Client: The target is a DUF3861 domain-containing protein from Bacillota, possibly a single domain of it: MNSSISLTIYDDQDEILAEFTETRIRWGIIEDVVDLSEKLYGKSEREAIQAMGTFIQLVFPKLTKELLRQADVNDIKICFQQIVNVVKNIEGNSEKNVETVKPL

The starting design is a 94-residue minibinder: SSLLLLLIAAVLIFAVTFFMPLMLAAGEESEEIERELEEFLEGLEDENVSFSVRFGEGRIEVIIRDKKTGERVRATVDYDKENRKFYVRIEPLN

In silico complex, binder last:
């Protein structure tokens, strides 16, 4: 089962402004996710929203805050599902000699 | 594995925190947002992982279960309306 994480940004006319796709989560993102989740304790709504945006930007390095502000809320929800699915697969192929997969 | 469940819980904390303000703002439509979160979690279930969710006043609890080992992790998001702050916790349940 192959998983990808994607986010498409649309303008007011539903024309595509930007598209982002990732098929993997780098180890540094895992460390940053843990750090960010720990920092949500005792945080305001504004700080929590900022942390959520920072997390999405870690997944999509080229995503700017300006573009993220235009993202559809439902697409952000789907993006979170896709992230969990990729995380679930981290150990799914670890026993199948991951280094033999052609790197990109 | 317990590490995998902890990572899933960490990501879910963000997603659940996203739903919390929507539920609080929805008033009578909060049941619809709760249903959306239930469907969100159902979409993530497979042969290895299952989820359950409980809703309280200003609280969402998700239990993540490794179906092969029986290990469980609880992710909790609380919103304190008076102080306008989120409180989050991830705890292994075994």
């Amino acid at each position: 089962m192959n998983s990808s994480i994607s986010l498409t940004i649309y303008d007011d006319q539903d024309e595509i402004l930007a598209e982002f796709t990732e098929t993997r989560i780098r180890w540094g993102i895992i460390e940053d996710v843990v750090d960010l989740s720990e920092k949500l304790y005792g945080k305001s709504e504004r700080e929590a929203i900022q942390a959520m945006g920072t997390f999405i930007q870690l997944v999509f390095p080229k995503l700017t805050k300006e573009l993220l502000r235009q993202a559809d809320v439902n697409d952000i929800k789907i993006c979170f599902q896709q992230i969990v699915n990729v995380v679930k697969n981290i150990e799914g192929n670890s026993e199948k000699n991951v280094e033999t997969v052609k790197p990109l | 594995s317990s590490l995998l469940l902890l990572l899933i819980a960490a990501v879910l904390i963000f997603a659940v925190t996203f739903f919390m303000p929507l539920m609080l703002a929805a008033g009578e439509e909060s049941e619809e947002i709760e249903r959306e979160l239930e469907e969100f979690l159902e979409g993530l279930e497979d042969e290895n992982v299952s989820f359950s969710v409980r809703f309280g006043e200003g609280r969402i609890e998700v239990i993540i279960r490794d179906k092969k080992t029986g290990e469980r992790v609880r992710a909790t998001v609380d919103y304190d309306k008076e102080n306008r702050k989120f409180y989050v916790r991830i705890e292994p349940l075994n």

How does it sit?

Consultant: All structures and binding effects here are computed, and none is an experimental measurement. The binder's first helix lays Val11, Phe14 and Phe18 against a hydrophobic surface that includes target Met52, Phe55 and Phe80. Its second helix brings Phe40 and Leu44 against target Gln81, while binder Glu36 and Asp46 form salt bridges with target Lys77 and Lys88. The binder's fourth strand follows the target loop around Gly42, making backbone hydrogen bonds. This design begins as the current lead, from which each variant is made and against which it is judged.

Client: What does E39Y do? Binder Glu39, in the second helix, only grazes target Gln81.

Consultant: Predicted affinity is about the same, so the edit is not kept. The tyrosine finds no lasting contact with the target, which suggests that this position is too peripheral for a ring to help.

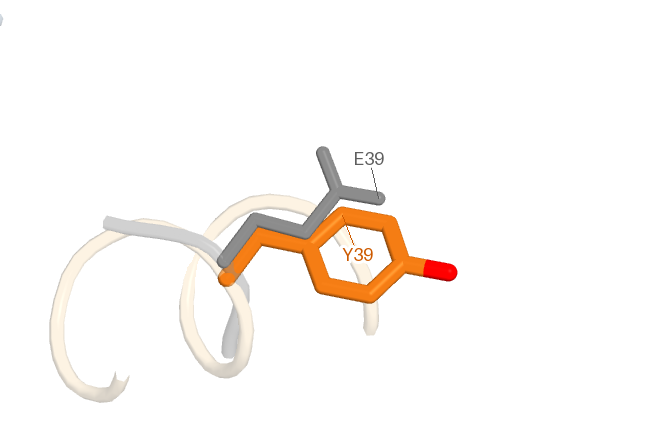
E39Y, with the old side chain gray and the new one orange; target residues, blue in close-ups, are too distant to appear here. Dashes in these pictures mark polar contacts in a single prediction; the text counts only contacts that most of the models share.

Client: And L44M, in the same helix? Binder Leu44 rests against target Gln81 and Val84, with a backbone hydrogen bond to target Lys88.

Consultant: There is no real change in predicted affinity, and leucine stays. Methionine reproduces those contacts, so either hydrophobic side chain seems adequate.

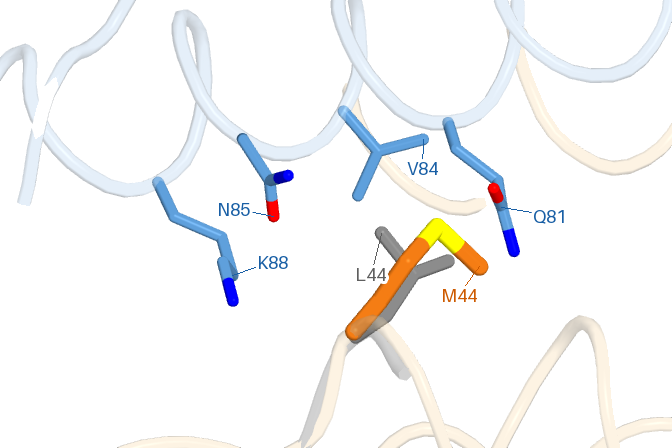
L44M beside target Gln81, Val84, Asn85 and Lys88.

Client: In the first helix, binder Phe18 touches target Met52, Val73, Ile76 and Lys77. What happens with F18D?

Consultant: Predicted affinity decreases, and the edit is dropped. Aspartate retains only target Met52, and the salt bridge between binder Glu36 and target Lys77 disappears. A short, charged side chain probably pays to shed water here while covering little of the hydrophobic patch.

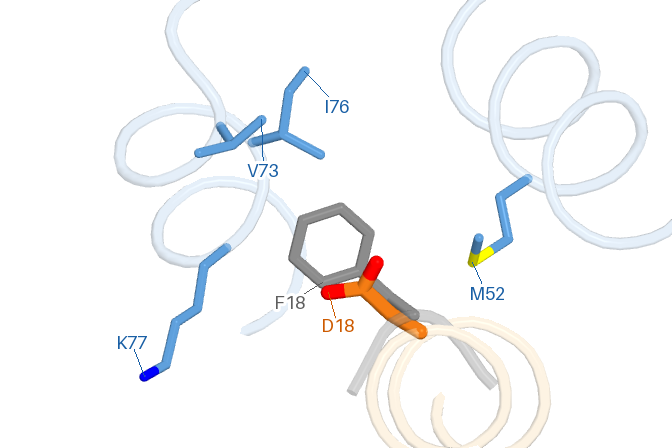
F18D with target Met52, Val73, Ile76 and Lys77.

Client: What about F18L, replacing the same ring on that patch?

Consultant: Predicted affinity increases, and this variant becomes the current lead. Leucine touches target Met52 and Lys77, while binder Val11, Leu12 and Phe40 gain contacts with target Val33, Val84 and Lys77, respectively. A smaller side chain that remains hydrophobic may let the surrounding interface settle more closely.

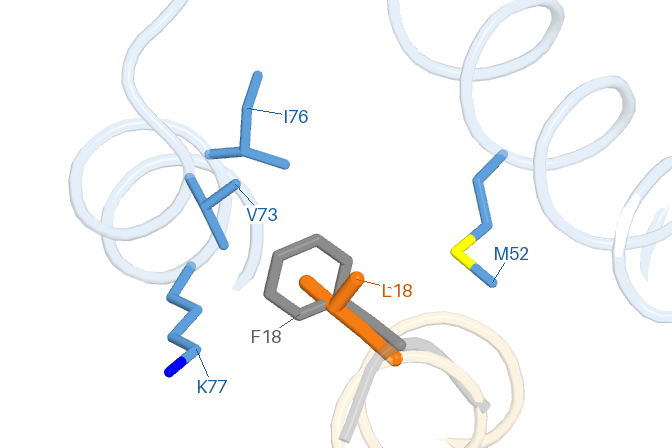
F18L with target Met52, Val73, Ile76 and Lys77.

Client: Binder Ile13, also in the first helix, just brushes target Leu40. How does I13L fare?

Consultant: It leaves predicted affinity essentially unchanged and is not carried forward. Leucine makes the same glancing contact, so moving the branch point apparently matters little.

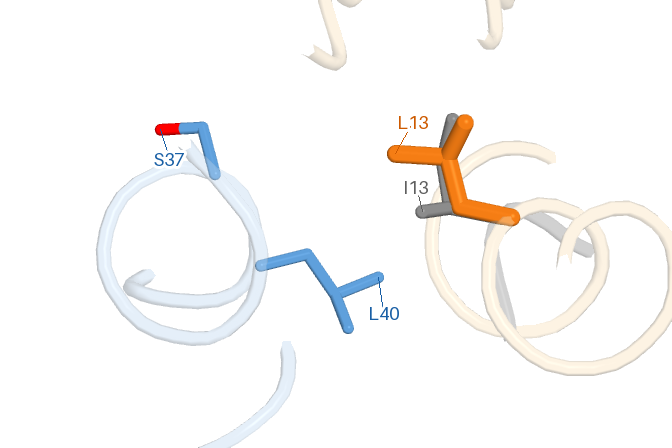
I13L near target Ser37 and Leu40.

Client: What does F40N do? In the second helix, binder Phe40 lies against target Lys77, Phe80 and Gln81, with a backbone hydrogen bond to that glutamine.

Consultant: Predicted affinity decreases, so phenylalanine stays. Asparagine hydrogen-bonds to target Gln81 but loses the ring's packing. A polar contact seems a poor trade for that buried surface, even though the binder's first helix picks up contacts with target Val87 and Glu91.

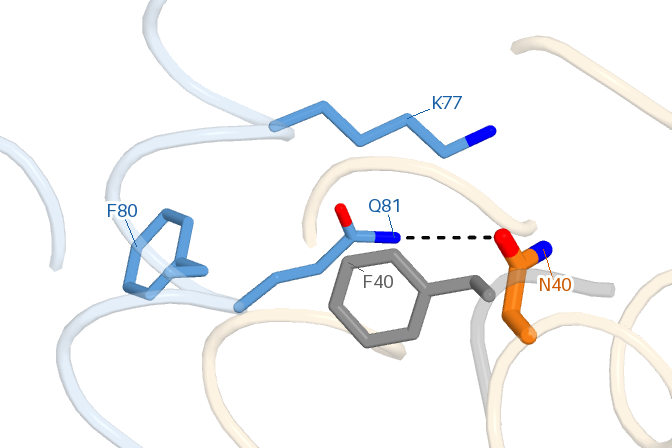
F40N facing target Lys77, Phe80 and Gln81.

Client: On the fourth strand, binder Phe86 pairs its backbone with target Gly42 and Lys43 and touches target Ser44, Glu45 and Ala48. What about F86S?

Consultant: The result is a decrease in predicted affinity, and the edit is set aside. Serine preserves the backbone hydrogen bonds but none of the packing. The position may need hydrophobic bulk as well as backbone pairing.

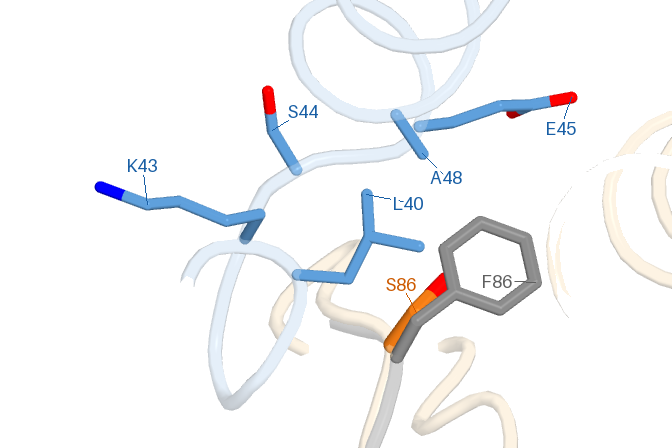
F86S among target Leu40, Lys43, Ser44, Glu45 and Ala48.

Client: And T17I? Binder Thr17 sits in the first helix against target Met52.

Consultant: With this edit predicted affinity increases, so T17I joins F18L in the current lead. Isoleucine keeps target Met52 and reaches target Ala48, while binder Ile8 and Leu18 gain target Val84 and Phe80, respectively. Exchanging a hydroxyl for a larger hydrocarbon group probably suits these nonpolar surroundings.

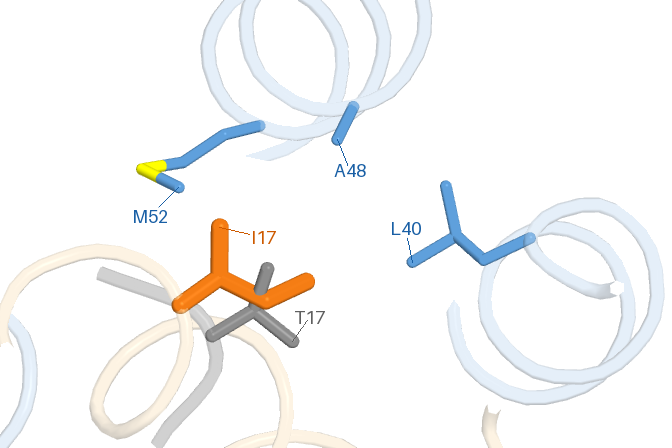
T17I beside target Leu40, Ala48 and Met52.

Client: Binder Phe14, in the first helix, is surrounded by target Leu36, Leu40, Ala51, Met52, Phe55 and Phe80. What comes of F14R?

Consultant: Predicted affinity decreases, and the current lead stands. Arginine forms a salt bridge with target Asp32 and a hydrogen bond to its backbone, but loses target Leu40 and Ala51. The new bonds probably cannot repay the cost of replacing a ring with a charged chain in a hydrophobic pocket.

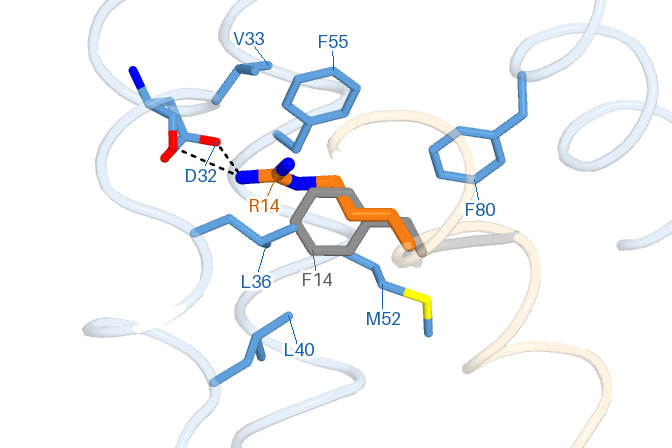
F14R amid target Asp32, Leu36, Leu40, Met52, Phe55 and Phe80.

Client: Earlier in that helix, binder Leu7 meets target Ile30 and Val87. How does L7I compare?

Consultant: Predicted affinity holds about level, so leucine remains. Isoleucine keeps target Val87 and exchanges target Ile30 for Val33, plausibly an even trade of hydrophobic contacts.

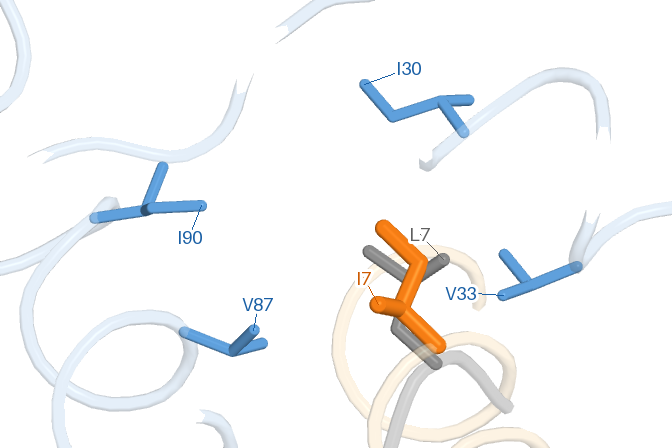
L7I with target Ile30, Val33, Val87 and Ile90.

Client: What about F86L? In the current lead, binder Phe86 touches target Glu45 and Ala48 alongside its backbone pairing.

Consultant: Predicted affinity is little changed, and the edit is not adopted. Leucine keeps the backbone bonds to target Gly42 and Lys43 and loses the ring's contacts, just as serine does, so the contacts do not explain why the two differ. Leucine's hydrophobic bulk may support the binder's strand better.

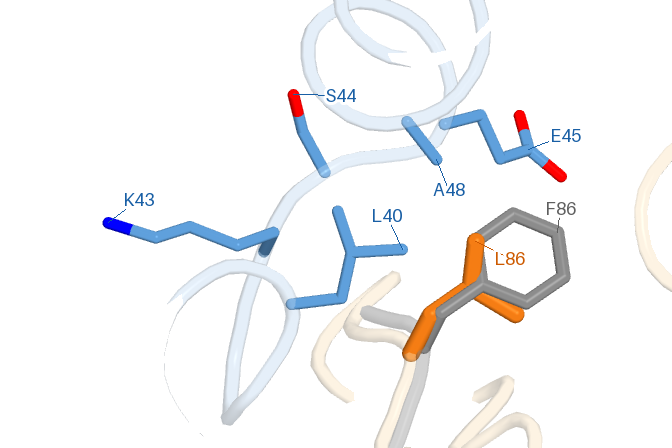
F86L among target Leu40, Lys43, Ser44, Glu45 and Ala48.

Client: Binder Tyr79, on the third strand, leans on target Glu45 and hydrogen-bonds to it. What does Y79R do?

Consultant: It decreases predicted affinity, so tyrosine is retained. Arginine makes a salt bridge with target Glu45 in place of those contacts, and binder Ile8 loses target Val84. Binder Arg84 already pairs with that glutamate in the starting design, so another positive charge may add less than the tyrosine provides.

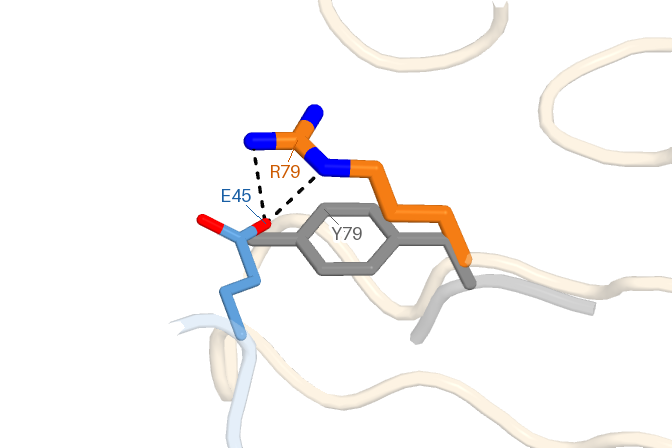
Y79R next to target Glu45.

Client: And F14I, where the binder's ring fills the pocket of target Leu36, Leu40, Ala51, Met52, Phe55 and Phe80?

Consultant: Predicted affinity decreases sharply, and the edit is discarded. Isoleucine loses target Leu40 and Ala51, while binder Ile8 and Ile17 lose target Val84 and Ala48, respectively. Hydrophobicity alone appears insufficient: a shorter side chain branched near the backbone may fit the pocket badly and disturb packing along the helix.

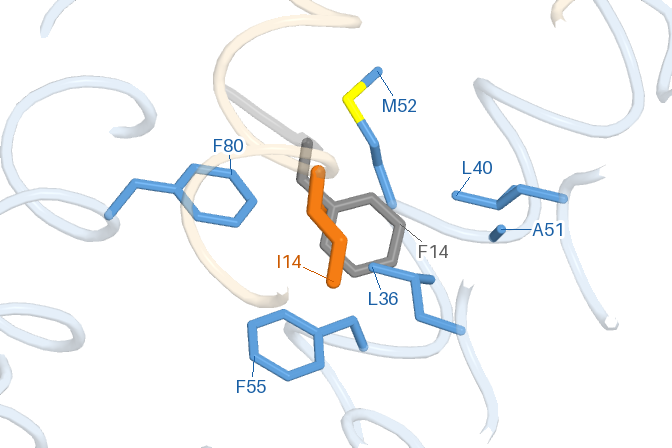
F14I amid target Leu36, Leu40, Ala51, Met52, Phe55 and Phe80.

Client: Binder Pro21, in the first helix, has no persistent contact with the target. What happens with P21L?

Consultant: Predicted affinity increases greatly, and the current lead now carries P21L with T17I and F18L. Leucine reaches target Glu45 and Ile49. Binder Leu22 and Phe40 gain target Val73 and Phe80, respectively, and binder Val88 pairs its backbone with target Leu40, although binder Ile17 loses target Ala48. Proline cannot donate a helical hydrogen bond, so replacing it may regularize the helix as well as add hydrophobic surface. This variant does not separate those effects.

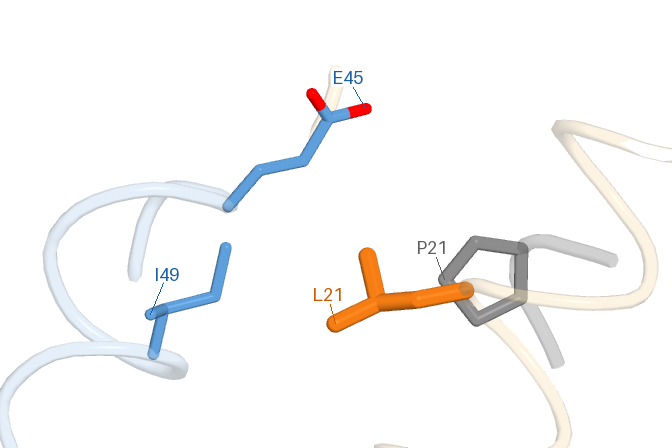
P21L beside target Glu45 and Ile49.

Client: Binder Phe14 now touches target Leu36, Ala51, Met52, Phe55 and Phe80. How does F14D fare?

Consultant: Predicted affinity decreases, so the ring stays. Aspartate holds only target Met52 and Phe80, and the binder's fourth strand loses hydrogen bonds to target Ser37 and Leu40. It likely underfills the pocket and puts a charge among nonpolar groups.

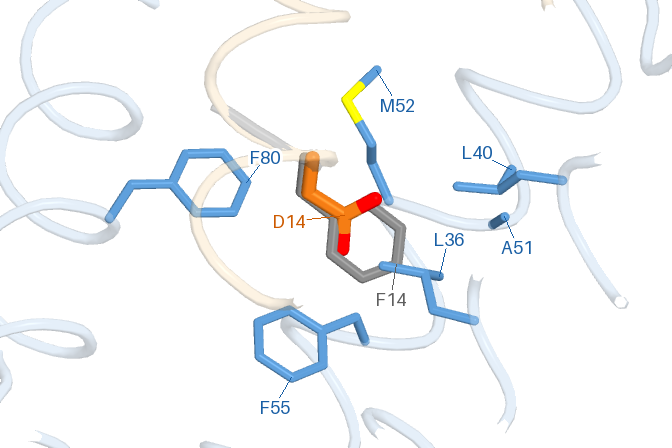
F14D with target Leu36, Leu40, Ala51, Met52, Phe55 and Phe80.

Client: What about F14Y, starting from those same pocket contacts?

Consultant: Predicted affinity stays about where it is, and the current lead is unchanged. Tyrosine preserves the ring's contacts and hydrogen-bonds to target Asp32, though the binder's strand loses its bonds to target Ser37 and Leu40. Taken with arginine, isoleucine and aspartate, this suggests that the pocket prefers an aromatic ring.

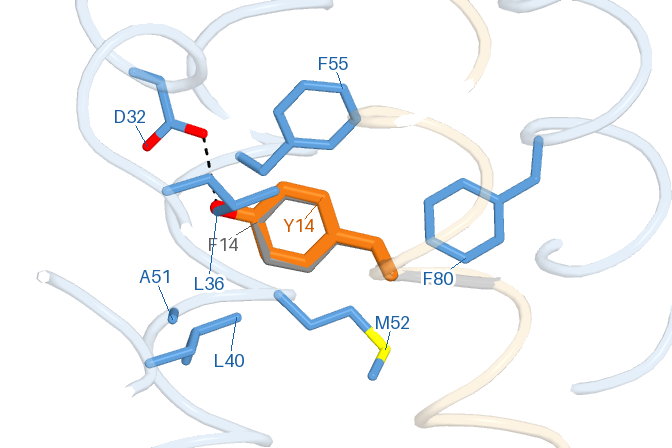
F14Y amid target Asp32, Leu36, Ala51, Met52, Phe55 and Phe80.

Client: Binder Thr76, on the third strand, makes no lasting contact with the target. What does T76I do?

Consultant: No appreciable shift in predicted affinity follows, and threonine stays. Isoleucine does not engage the target either, so its added hydrophobic surface presumably has nothing there to cover.

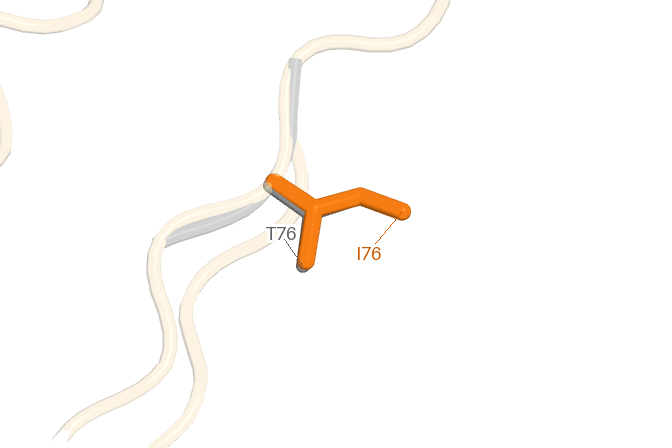
T76I, with no target residue near enough to draw.

Client: And Y87F? On the fourth strand, binder Tyr87 lies against target Tyr41 and Gly42.

Consultant: The variant roughly matches the current lead in predicted affinity and is not kept. Phenylalanine touches the same residues, so the hydroxyl seems dispensable. Elsewhere, binder Ser1 gains a hydrogen bond to target Glu91, while binder Val88 loses its bond to target Leu40.

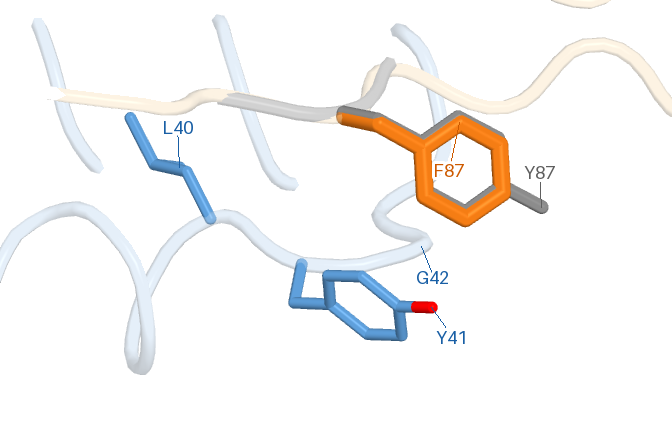
Y87F alongside target Leu40, Tyr41 and Gly42.

Client: Ser1, in the loop that begins the binder, only skims target Glu91. What about S1T?

Consultant: Predicted affinity is effectively the same, so serine remains. Threonine has no stable contact with the target, perhaps because the chain end is mobile.

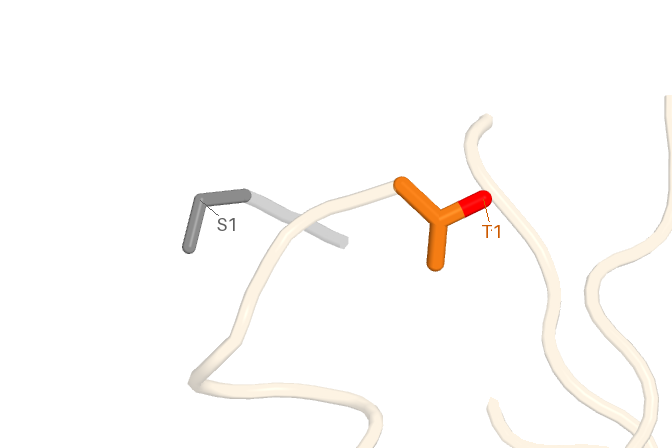
S1T, with the old binder laid onto the new pose and no target residue near enough to draw.

Client: Which design comes out best overall?

Consultant: The one carrying T17I, F18L and P21L, all in the first helix. Its predicted affinity is far higher than the starting design's, and its interface is modelled with confidence. Its sequence is: SSLLLLLIAAVLIFAVILFMLLMLAAGEESEEIERELEEFLEGLEDENVSFSVRFGEGRIEVIIRDKKTGERVRATVDYDKENRKFYVRIEPLN

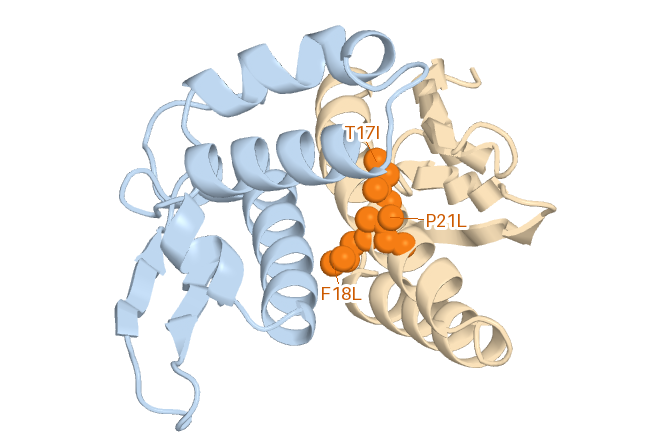
The whole final complex, with the target pale blue, the binder pale orange and the side chains that differ from the start as orange spheres.

Client: What does this target want from a binder?

Consultant: The predictions favor a continuous hydrophobic helix face against target Met52, Phe55, Phe80 and their neighbours. At binder position 14 they favor an aromatic anchor, phenylalanine or tyrosine. Further along, they favor aliphatic side chains: isoleucine over threonine at 17, leucine over phenylalanine at 18 and, most strongly, leucine over proline at 21, where the binder can reach target Glu45 and Ile49.

Around that helix, they favor keeping binder Phe40 against target Phe80 and Gln81, and binder Tyr79 against target Glu45. They also favor a bulky hydrophobic residue, phenylalanine or leucine, at binder position 86, whose backbone pairs with the target loop. Conservative edits at binder positions 1, 7, 13, 44 and 87 make little predicted difference, as do the peripheral edits at 39 and 76.

The things to avoid on the binder are charge or isoleucine at 14, aspartate at 18, small polar side chains at 40 and 86, and arginine at 79. In these predictions, a new salt bridge or hydrogen bond does not make up for the loss of a well-fitted ring.